Residue replacements in a minibinder for a DUF5675 domain-containing protein

The surface that the binder covers on this DUF5675 domain-containing protein is made mostly of loops, along with some strand. It presents tyrosine rings, leucine and proline, exposed backbone groups and several positive charges. The binder, 79 residues long, meets it chiefly with an N-terminal loop and its third helix.

Target sequence: MKLTLNRKFKGQTYTIGDLSINGKFFCNTIEDAVRKLPATCPDTPRGRSCTCREKVYSKTAIPAGTYKVTLQYSPKYKKKMPYLHDVPHFLGILIHSGNTEGDSAGCIIVGKNTVKGKVLESRTTFQKLYAMLESERDITIQII

Starting binder sequence: QRYLGLDFEGDPRLRAAAEALARRDYPAAEALFEAIIDDPRYKEPFFDLLRVMGPSDDDPDAPEFRRFKARLERLAGLQ

Structure prediction before any mutation:
Amino acid sequence: MKLTLNRKFKGQTYTIGDLSINGKFFCNTIEDAVRKLPATCPDTPRGRSCTCREKVYSKTAIPAGTYKVTLQYSPKYKKKMPYLHDVPHFLGILIHSGNTEGDSAGCIIVGKNTVKGKVLESRTTFQKLYAMLESERDITIQII
Amino acid sequence: QRYLGLDFEGDPRLRAAAEALARRDYPAAEALFEAIIDDPRYKEPFFDLLRVMGPSDDDPDAPEFRRFKARLERLAGLQ
Repeated sequence: MKLTLNRKFKGQTYTIGDLSINGKFFCNTIEDAVRKLPATCPDTPRGRSCTCREKVYSKTAIPAGTYKVTLQYSPKYKKKMPYLHDVPHFLGILIHSGNTEGDSAGCIIVGKNTVKGKVLESRTTFQKLYAMLESERDITIQII
Repeated sequence: QRYLGLDFEGDPRLRAAAEALARRDYPAAEALFEAIIDDPRYKEPFFDLLRVMGPSDDDPDAPEFRRFKARLERLAGLQ
């Protein structure tokens, strides 16, 4: 299964995208602002949090690229959550529910962007996505 | 032991912090943060552990955790 996230609006504080599943539109997304990050951190492996100055803590979207996605246990949610592997500069990047970039901290929030700067119906949208992901073994997300 | 693909084997400070947060031992987690607050390698990784390991908003522990997190943010100059 291939997820594609097209970042269609890159604002100063938030980013709105379109999430497709195997080439078919599924929902909108909201993330933090896209920033220019170095390709690597000299002292920080991929999948761990860095201290790069270009990364504004809790307010930065993850780099564009293709990431493996698996369902991994989250102590926060007390269940398995869609987790993006080997994200440079970031640890613990999930796809989850919420309304604004303030709920993100680099994660990807799913819903319907019918209001400027927000996604609505986020819990219902996430539950539908989760049900589709549970039956899949090989999931990737391409962020463009 | 791994949480969300995290591997702490090369980093005993982050492992200790994750274990303290997993058992909701905020005094222990705060002491660990105070020991590393001046080390730039650990400040943001520690706050990312709070995000990953901390309770969700509907957890009965959420109000105490929010007060704990706010104390750490003030100490770190993050707000």

All structures and effects on binding described here come from computer prediction, not from laboratory measurement. Each round makes replacements in the binder and compares the result with the template, the best design so far.

Round 1. Q: The binder's Leu4 packs against target Ser74, Tyr83, Gly92 and Leu94, with a backbone hydrogen bond to Tyr83. Its Arg51 hydrogen-bonds to the target backbone at Leu91 and Gly92. What follows from tyrosine in place of Leu4 and glutamate in place of Arg51? A: Predicted affinity decreases, and the template stays. The variant has no reliable pose. Glutamate cannot donate hydrogen bonds as arginine does, and tyrosine may crowd the leucine's site, but the two effects cannot be separated.

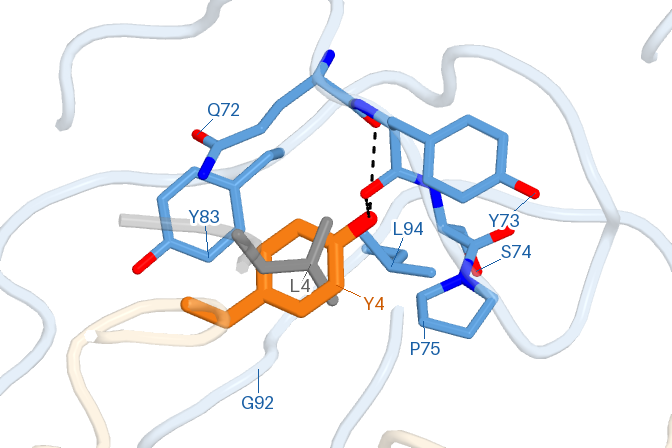
Tyrosine in place of Leu4 near target Ser74, Tyr83, Gly92 and Leu94, with the old side chain gray, the new one orange and target residues blue. Each close-up shows one of several predicted models, with close polar atoms joined by dashes; the text goes by what most predictions agree on, which may be fewer bonds.

Round 2. Q: Glu44, in the binder's third helix, rests against target Tyr57. How does methionine in place of Glu44 fare? A: It comes out ahead in the prediction and becomes the template. Methionine keeps the Tyr57 contact, and a nonpolar chain probably suits the ring better than a carboxylate. Elsewhere, binder Glu73 gains a hydrogen bond to that tyrosine, while binder Asp57 moves near the like charge of target Asp103.

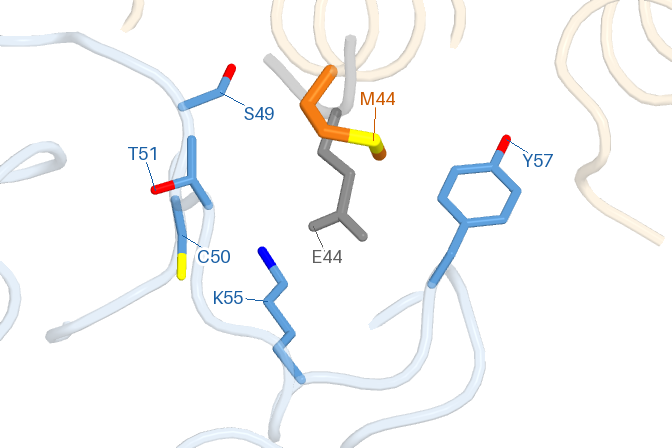
Methionine in place of Glu44, with target Ser49, Cys50, Thr51, Lys55 and Tyr57.

Round 3. Q: The binder's Tyr3 lies against target Pro75. What does phenylalanine in place of Tyr3 do? A: Predicted affinity is about unchanged, so the template is kept. The phenylalanine finds no lasting contact, and binder Met44 leaves target Tyr57. The hydroxyl seems to matter little in this arrangement.

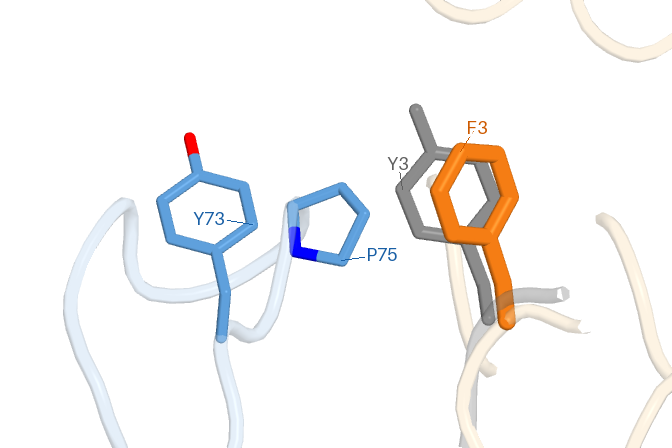
Phenylalanine in place of Tyr3, with target Tyr73 and Pro75.

Round 4. Q: Binder Tyr3 touches target Pro75, and binder Phe47, in the third helix, touches target Tyr57. What about arginine in place of Tyr3 and tryptophan in place of Phe47? A: The pair scores below the template in the prediction and is dropped. No dependable pose emerges. Either a positive charge near an already basic surface or a bulkier ring beside Tyr57 could be responsible.

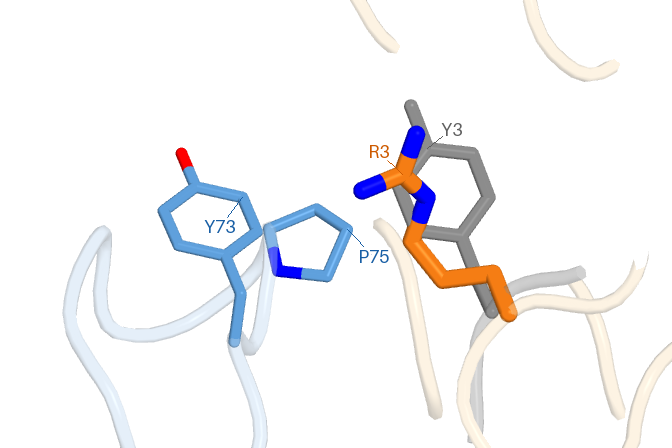
Arginine in place of Tyr3, with target Tyr73 and Pro75.

Round 5. Q: Asp7, in the binder's N-terminal loop, packs against target Gly47 and shares a backbone hydrogen bond with it. What is the effect of tyrosine in place of Asp7? A: Predicted affinity decreases, leaving the template as it is. The pose shifts, and the new ring lies against target Pro75, Tyr83, Leu91 and Gly92, with a hydrogen bond to the Tyr73 backbone. Binder Leu4 loses its hold on Tyr83 and Gly92, so the ring apparently wins its contacts by displacing useful ones.

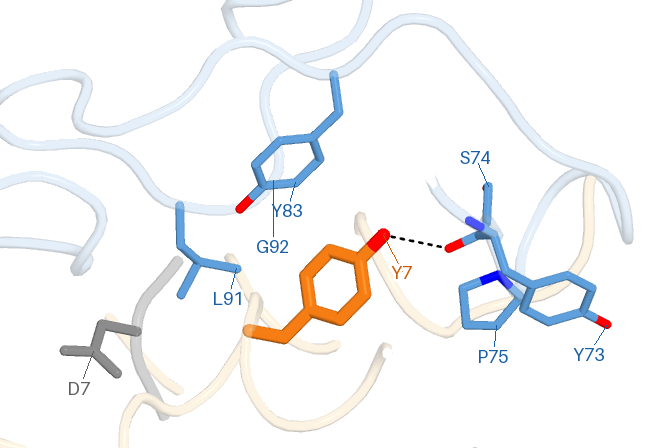
Tyrosine in place of Asp7 near target Tyr73, Pro75, Tyr83, Leu91 and Gly92, with the old binder laid onto the new pose.

Round 6. Q: In the binder's third helix, Asp48 hydrogen-bonds to target Ser49, while Gly54, in the loop beyond, only grazes target Lys76. How do serine in place of Asp48 and glutamine in place of Gly54 compare? A: They come out far behind in the prediction, without a trustworthy pose, and are discarded. Serine may be too short to keep the hydrogen bond, or the loop may need glycine's flexibility.

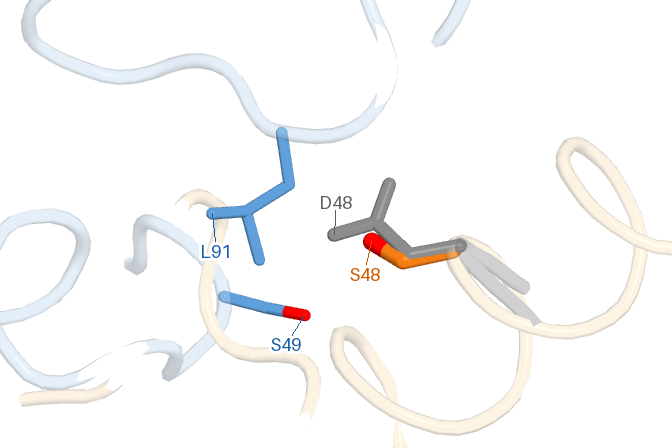
Serine in place of Asp48 near target Ser49 and Leu91, with the variant laid onto the earlier design's pose.

Round 7. Q: Binder Met44 packs against target Tyr57. What happens with glutamine in place of Met44? A: Predicted affinity decreases, and methionine stays. Glutamine only brushes target Ser49, Cys50, Thr51 and Lys55. Binder Asp48 gains a salt bridge to Lys55, but the N-terminal loop loses backbone hydrogen bonds to target Tyr83 and Gly92. Since methionine outranks both glutamate and neutral glutamine, nonpolar character probably matters more than simply removing a charge.

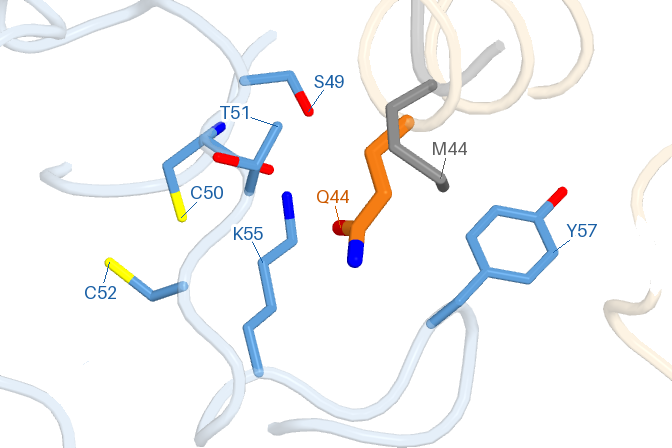
Glutamine in place of Met44, with target Ser49, Cys50, Thr51, Lys55 and Tyr57.

Round 8. Q: Ala35 and Ile36, in the binder's second helix, have no regular contact with the target. What comes of arginine in place of Ala35 and valine in place of Ile36? A: The variant scores above the template in the prediction and takes over. Neither new residue engages the target, and binder Met44 loses its contact with target Tyr57. The contacts do not explain the gain.

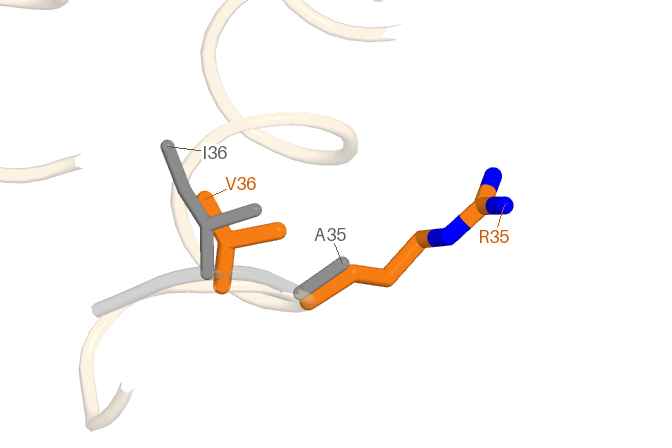
Arginine in place of Ala35 and valine in place of Ile36, with no target residue close enough to draw.

Round 9. Q: Near the binder's N-terminus, Arg2 lightly touches target Gly47. How does proline in place of Arg2 perform? A: It comes out behind in the prediction and is set aside. Proline has no stable contact, and binder Leu4 and Asp7 lose their backbone hydrogen bonds to target Gly92 and Gly47 respectively. Binder Asp48 gains a salt bridge to target Lys55, apparently too little to compensate. Proline's restricted backbone may not fit the loop's current path.

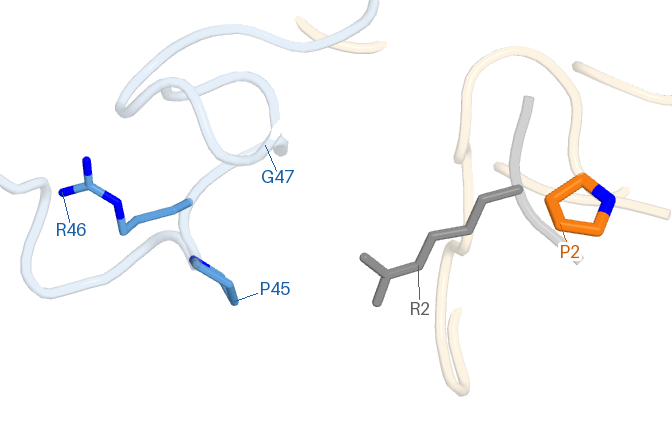
Proline in place of Arg2, with target Pro45, Arg46 and Gly47.

Round 10. Q: Binder Tyr3 now has no persistent contact, while Leu4 fills its site by target Ser74 and Leu94 and makes backbone hydrogen bonds to Tyr83 and Gly92. What about phenylalanine in place of Tyr3 and proline in place of Leu4? A: Predicted affinity decreases sharply, and the template stands. Phenylalanine spreads over target Tyr73, Ser74, Pro75, Tyr83 and Gly92. Proline packs against Gln72 and Tyr83 and keeps the Tyr83 hydrogen bond. The bond to Gly92 is gone, plausibly because proline has no backbone NH, but neither replacement can be blamed alone.

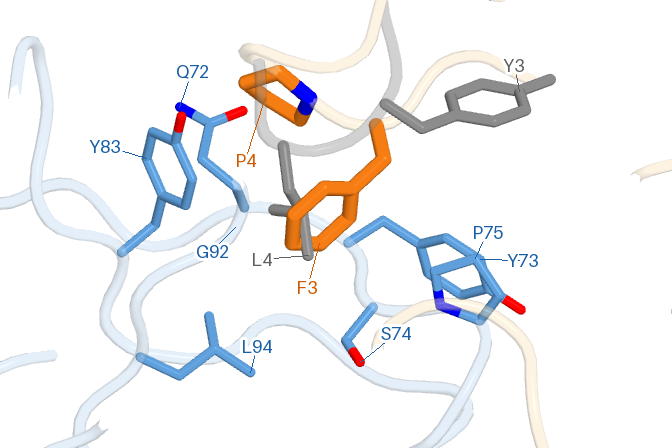
Phenylalanine in place of Tyr3 and proline in place of Leu4, with target Gln72, Tyr73, Ser74, Pro75, Tyr83 and Gly92.

Round 11. Q: Leu32, in the binder's second helix, makes no steady target contact, and its Pro45, in the third, sits against target Ser49. What do alanine in place of Leu32 and leucine in place of Pro45 bring? A: Predicted affinity increases, making this the template. Alanine stays off the target, and leucine just reaches target Ser49 and Leu91. Binder Tyr3, Met44 and Asp48 gain packing against target Tyr73, Tyr57 and Leu91 respectively, while binder Asp7 releases target Gly47. Removing proline may let the helix settle better, although the alanine could also contribute.

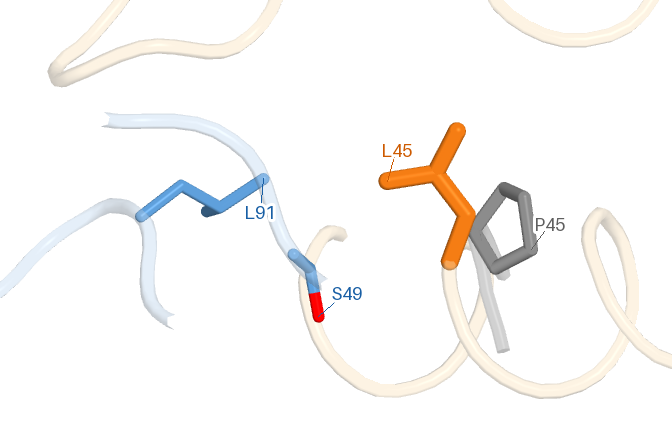
Leucine in place of Pro45, with target Ser49 and Leu91.

Round 12. Q: Binder Leu4 still contacts target Ser74, Tyr83, Gly92 and Leu94, whereas Tyr42, in the binder's third helix, has no consistent partner on the target. How do proline in place of Leu4 and alanine in place of Tyr42 fare? A: They come out ahead in the prediction, and both enter the template. Proline keeps the packing and backbone hydrogen bond at Tyr83, and alanine makes no lasting contact. Binder Tyr3 leaves target Pro75 for Gln72 and Ser74, hydrogen-bonding to the serine. That bond may help explain the contrast with round 10, where phenylalanine had no hydroxyl, but positions 32, 42 and 45 also differ.

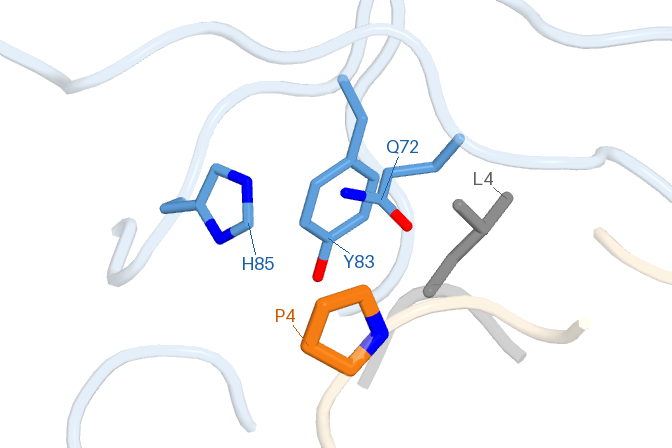
Proline in place of Leu4 near target Gln72, Tyr83 and His85, with the old binder laid onto the new pose.

Round 13. Q: Binder Gln1 grazes target Tyr73, and binder Arg51 hydrogen-bonds to the target backbone at Leu91 and Gly92 while packing against Ala105. What results from leucine in place of Gln1 and tyrosine in place of Arg51? A: The pair scores below the template in the prediction and is not kept. Leucine only skims target Pro75. Tyrosine packs against target Ala105 and Cys107 and makes a backbone hydrogen bond with Lys76, but the arginine's bonds vanish, and binder Tyr3 leaves target Gln72 and Ser74. Taken with round 1, this suggests that arginine matters, though neither round isolates it.

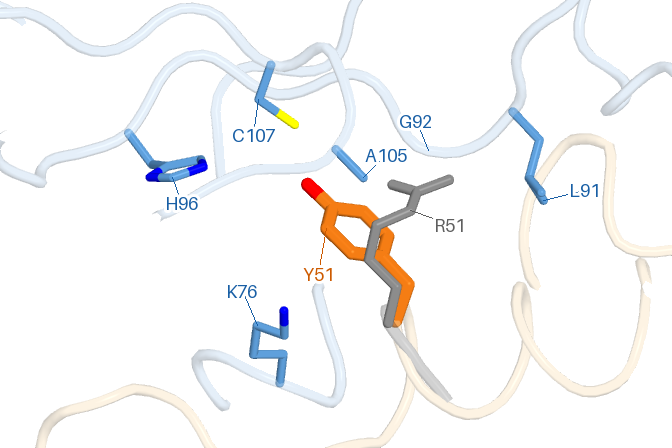
Tyrosine in place of Arg51, with target Lys76, Leu91, Gly92, Ala105 and Cys107.

Round 14. Q: Binder Arg2 now sits at the edge of target Gln72 and Tyr73. What does proline in place of Arg2 do here? A: Predicted affinity increases, and the proline is carried forward. It packs against Tyr73, and binder Tyr3 trades its hydrogen bond to target Ser74 for a backbone pairing with Tyr73. Binder Phe8 also reaches target Leu91. The same replacement fell behind in round 9, so it probably helps only once the loop runs beside the Tyr73 ring.

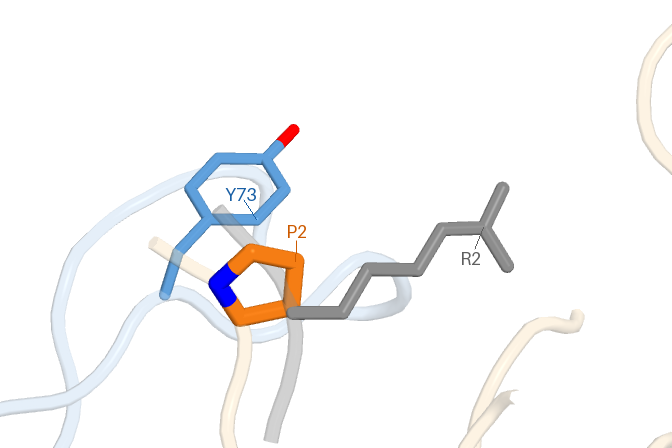
Proline in place of Arg2, with target Tyr73.

Round 15. Q: Lys69, in the binder's fourth helix, makes only glancing contact with target Tyr57. What is the effect of isoleucine in place of Lys69? A: The variant comes out far behind in the prediction, so lysine remains. Isoleucine has no steady contact, and binder Glu73 and Leu78 both lose Tyr57, although binder Phe47 gains a backbone hydrogen bond to it. A β-branched side chain may disturb the helix that positions Glu73 and Leu78.

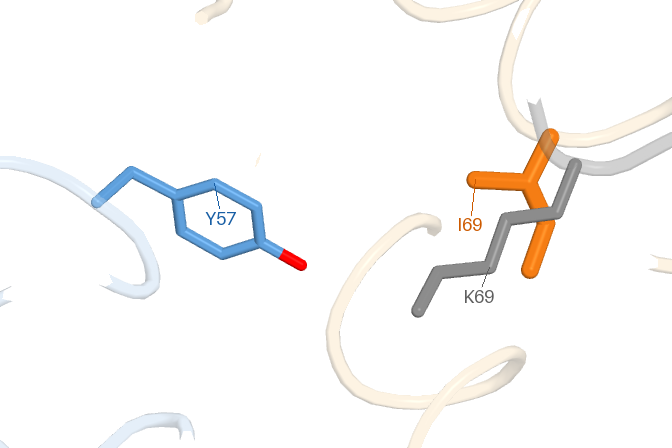
Isoleucine in place of Lys69, with target Tyr57.

Round 16. Q: Binder Pro2 rests on target Tyr73, and the C-terminal Gln79 brushes target Lys59. What about tyrosine in place of Pro2 and tryptophan in place of Gln79? A: Predicted affinity decreases greatly, and the template is unchanged. The complex has no credible pose. Losing proline's rigidity could be the cause, but so could the bulky tryptophan.

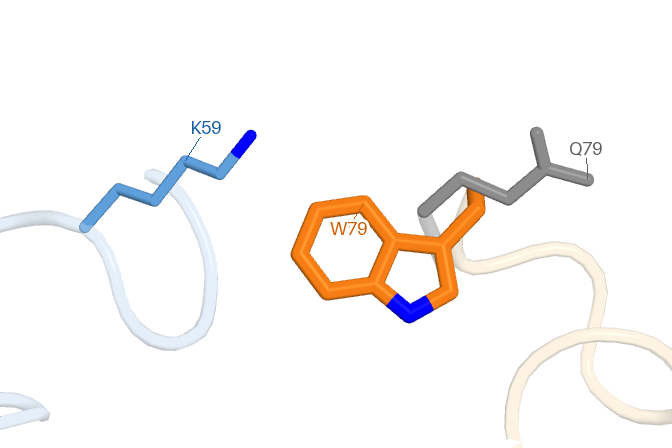
Tryptophan in place of Gln79, with target Lys59.

Round 17. Q: Phe8, in the binder's N-terminal loop, packs against target Leu91. How does tyrosine in place of Phe8 compare? A: It scores far below the template in the prediction and is dropped. The ring loses Leu91, and binder Gln1, Pro2 and Tyr3 lose their packing or backbone bonds at target Tyr73, though binder Pro4 regains a backbone hydrogen bond to target Tyr83. The added hydroxyl probably fits poorly in a nonpolar setting and unsettles the loop.

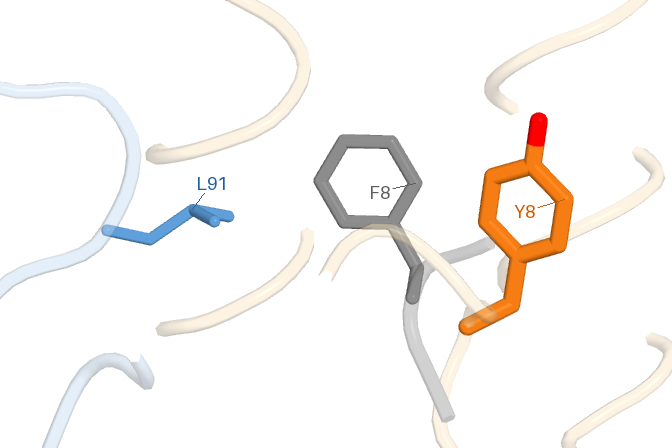
Tyrosine in place of Phe8, with target Leu91.

Round 18. Q: Binder Asp48 hydrogen-bonds to target Ser49, and Leu78, in the binder's tail, packs against target Tyr57. What follows from alanine in place of Asp48 and glutamine in place of Leu78? A: Predicted affinity decreases steeply, and neither is kept. No convincing pose is found. Alanine cannot make the side-chain hydrogen bond, and glutamine is a more polar partner for the ring. The echo of round 6 points toward Asp48, but both rounds include another replacement.

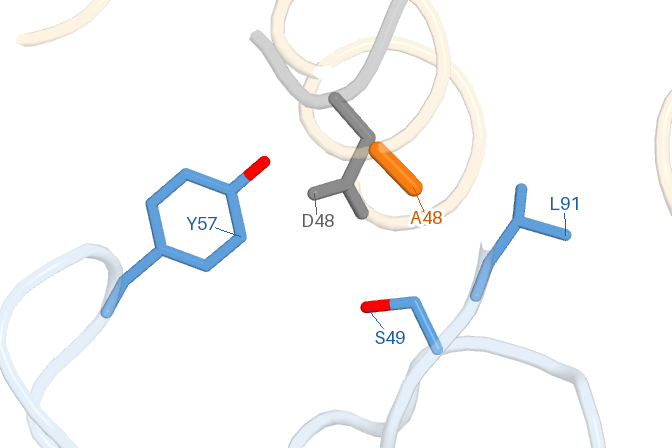
Alanine in place of Asp48, with target Ser49, Tyr57 and Leu91.

The best design overall is the template from round 14, which comes out far ahead of the start in the prediction and has a confidently modelled interface. It carries Pro2, Pro4, Ala32, Arg35, Val36, Ala42, Met44 and Leu45.

Final binder sequence: QPYPGLDFEGDPRLRAAAEALARRDYPAAEAAFERVIDDPRAKMLFFDLLRVMGPSDDDPDAPEFRRFKARLERLAGLQ

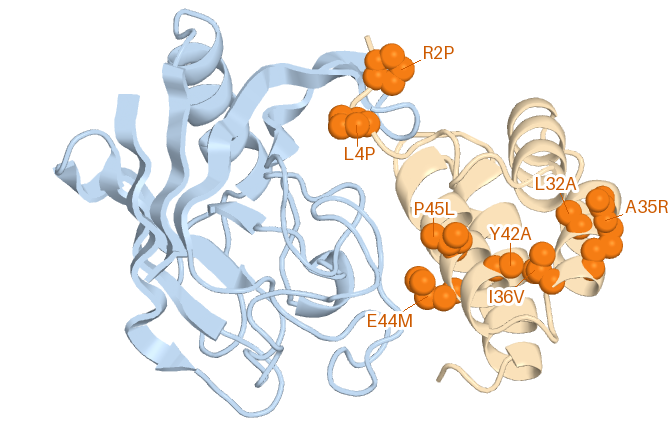
The whole final complex, with the target pale blue, the binder pale orange and side chains that differ from the start as orange spheres.

Against this target, the predictions favor an N-terminal loop that pairs its backbone with target Tyr73. Binder Pro2 and Pro4 lie against target Tyr73 and Tyr83, though each proline is favored only in some backgrounds. Between them, the binder's aromatic Tyr3 covers target Gln72, Ser74, Tyr83, Gly92 and Leu94, and position 8 prefers phenylalanine against target Leu91.

In the third helix, the predictions favor nonpolar Met44, which ends up against target Ser49, Cys50 and Thr51. On evidence from paired replacements only, they also favor keeping Asp48 to hydrogen-bond with target Ser49 and Arg51 to bond with the target backbone at Leu91 and Gly92. Binder Phe47, Glu73 and Leu78 surround target Tyr57 with packing and a hydrogen bond. The changes to avoid, as modelled, are tyrosine at binder position 7 or 8, a polar side chain at 44, isoleucine at 69, and new packing gained at the expense of established backbone hydrogen bonds.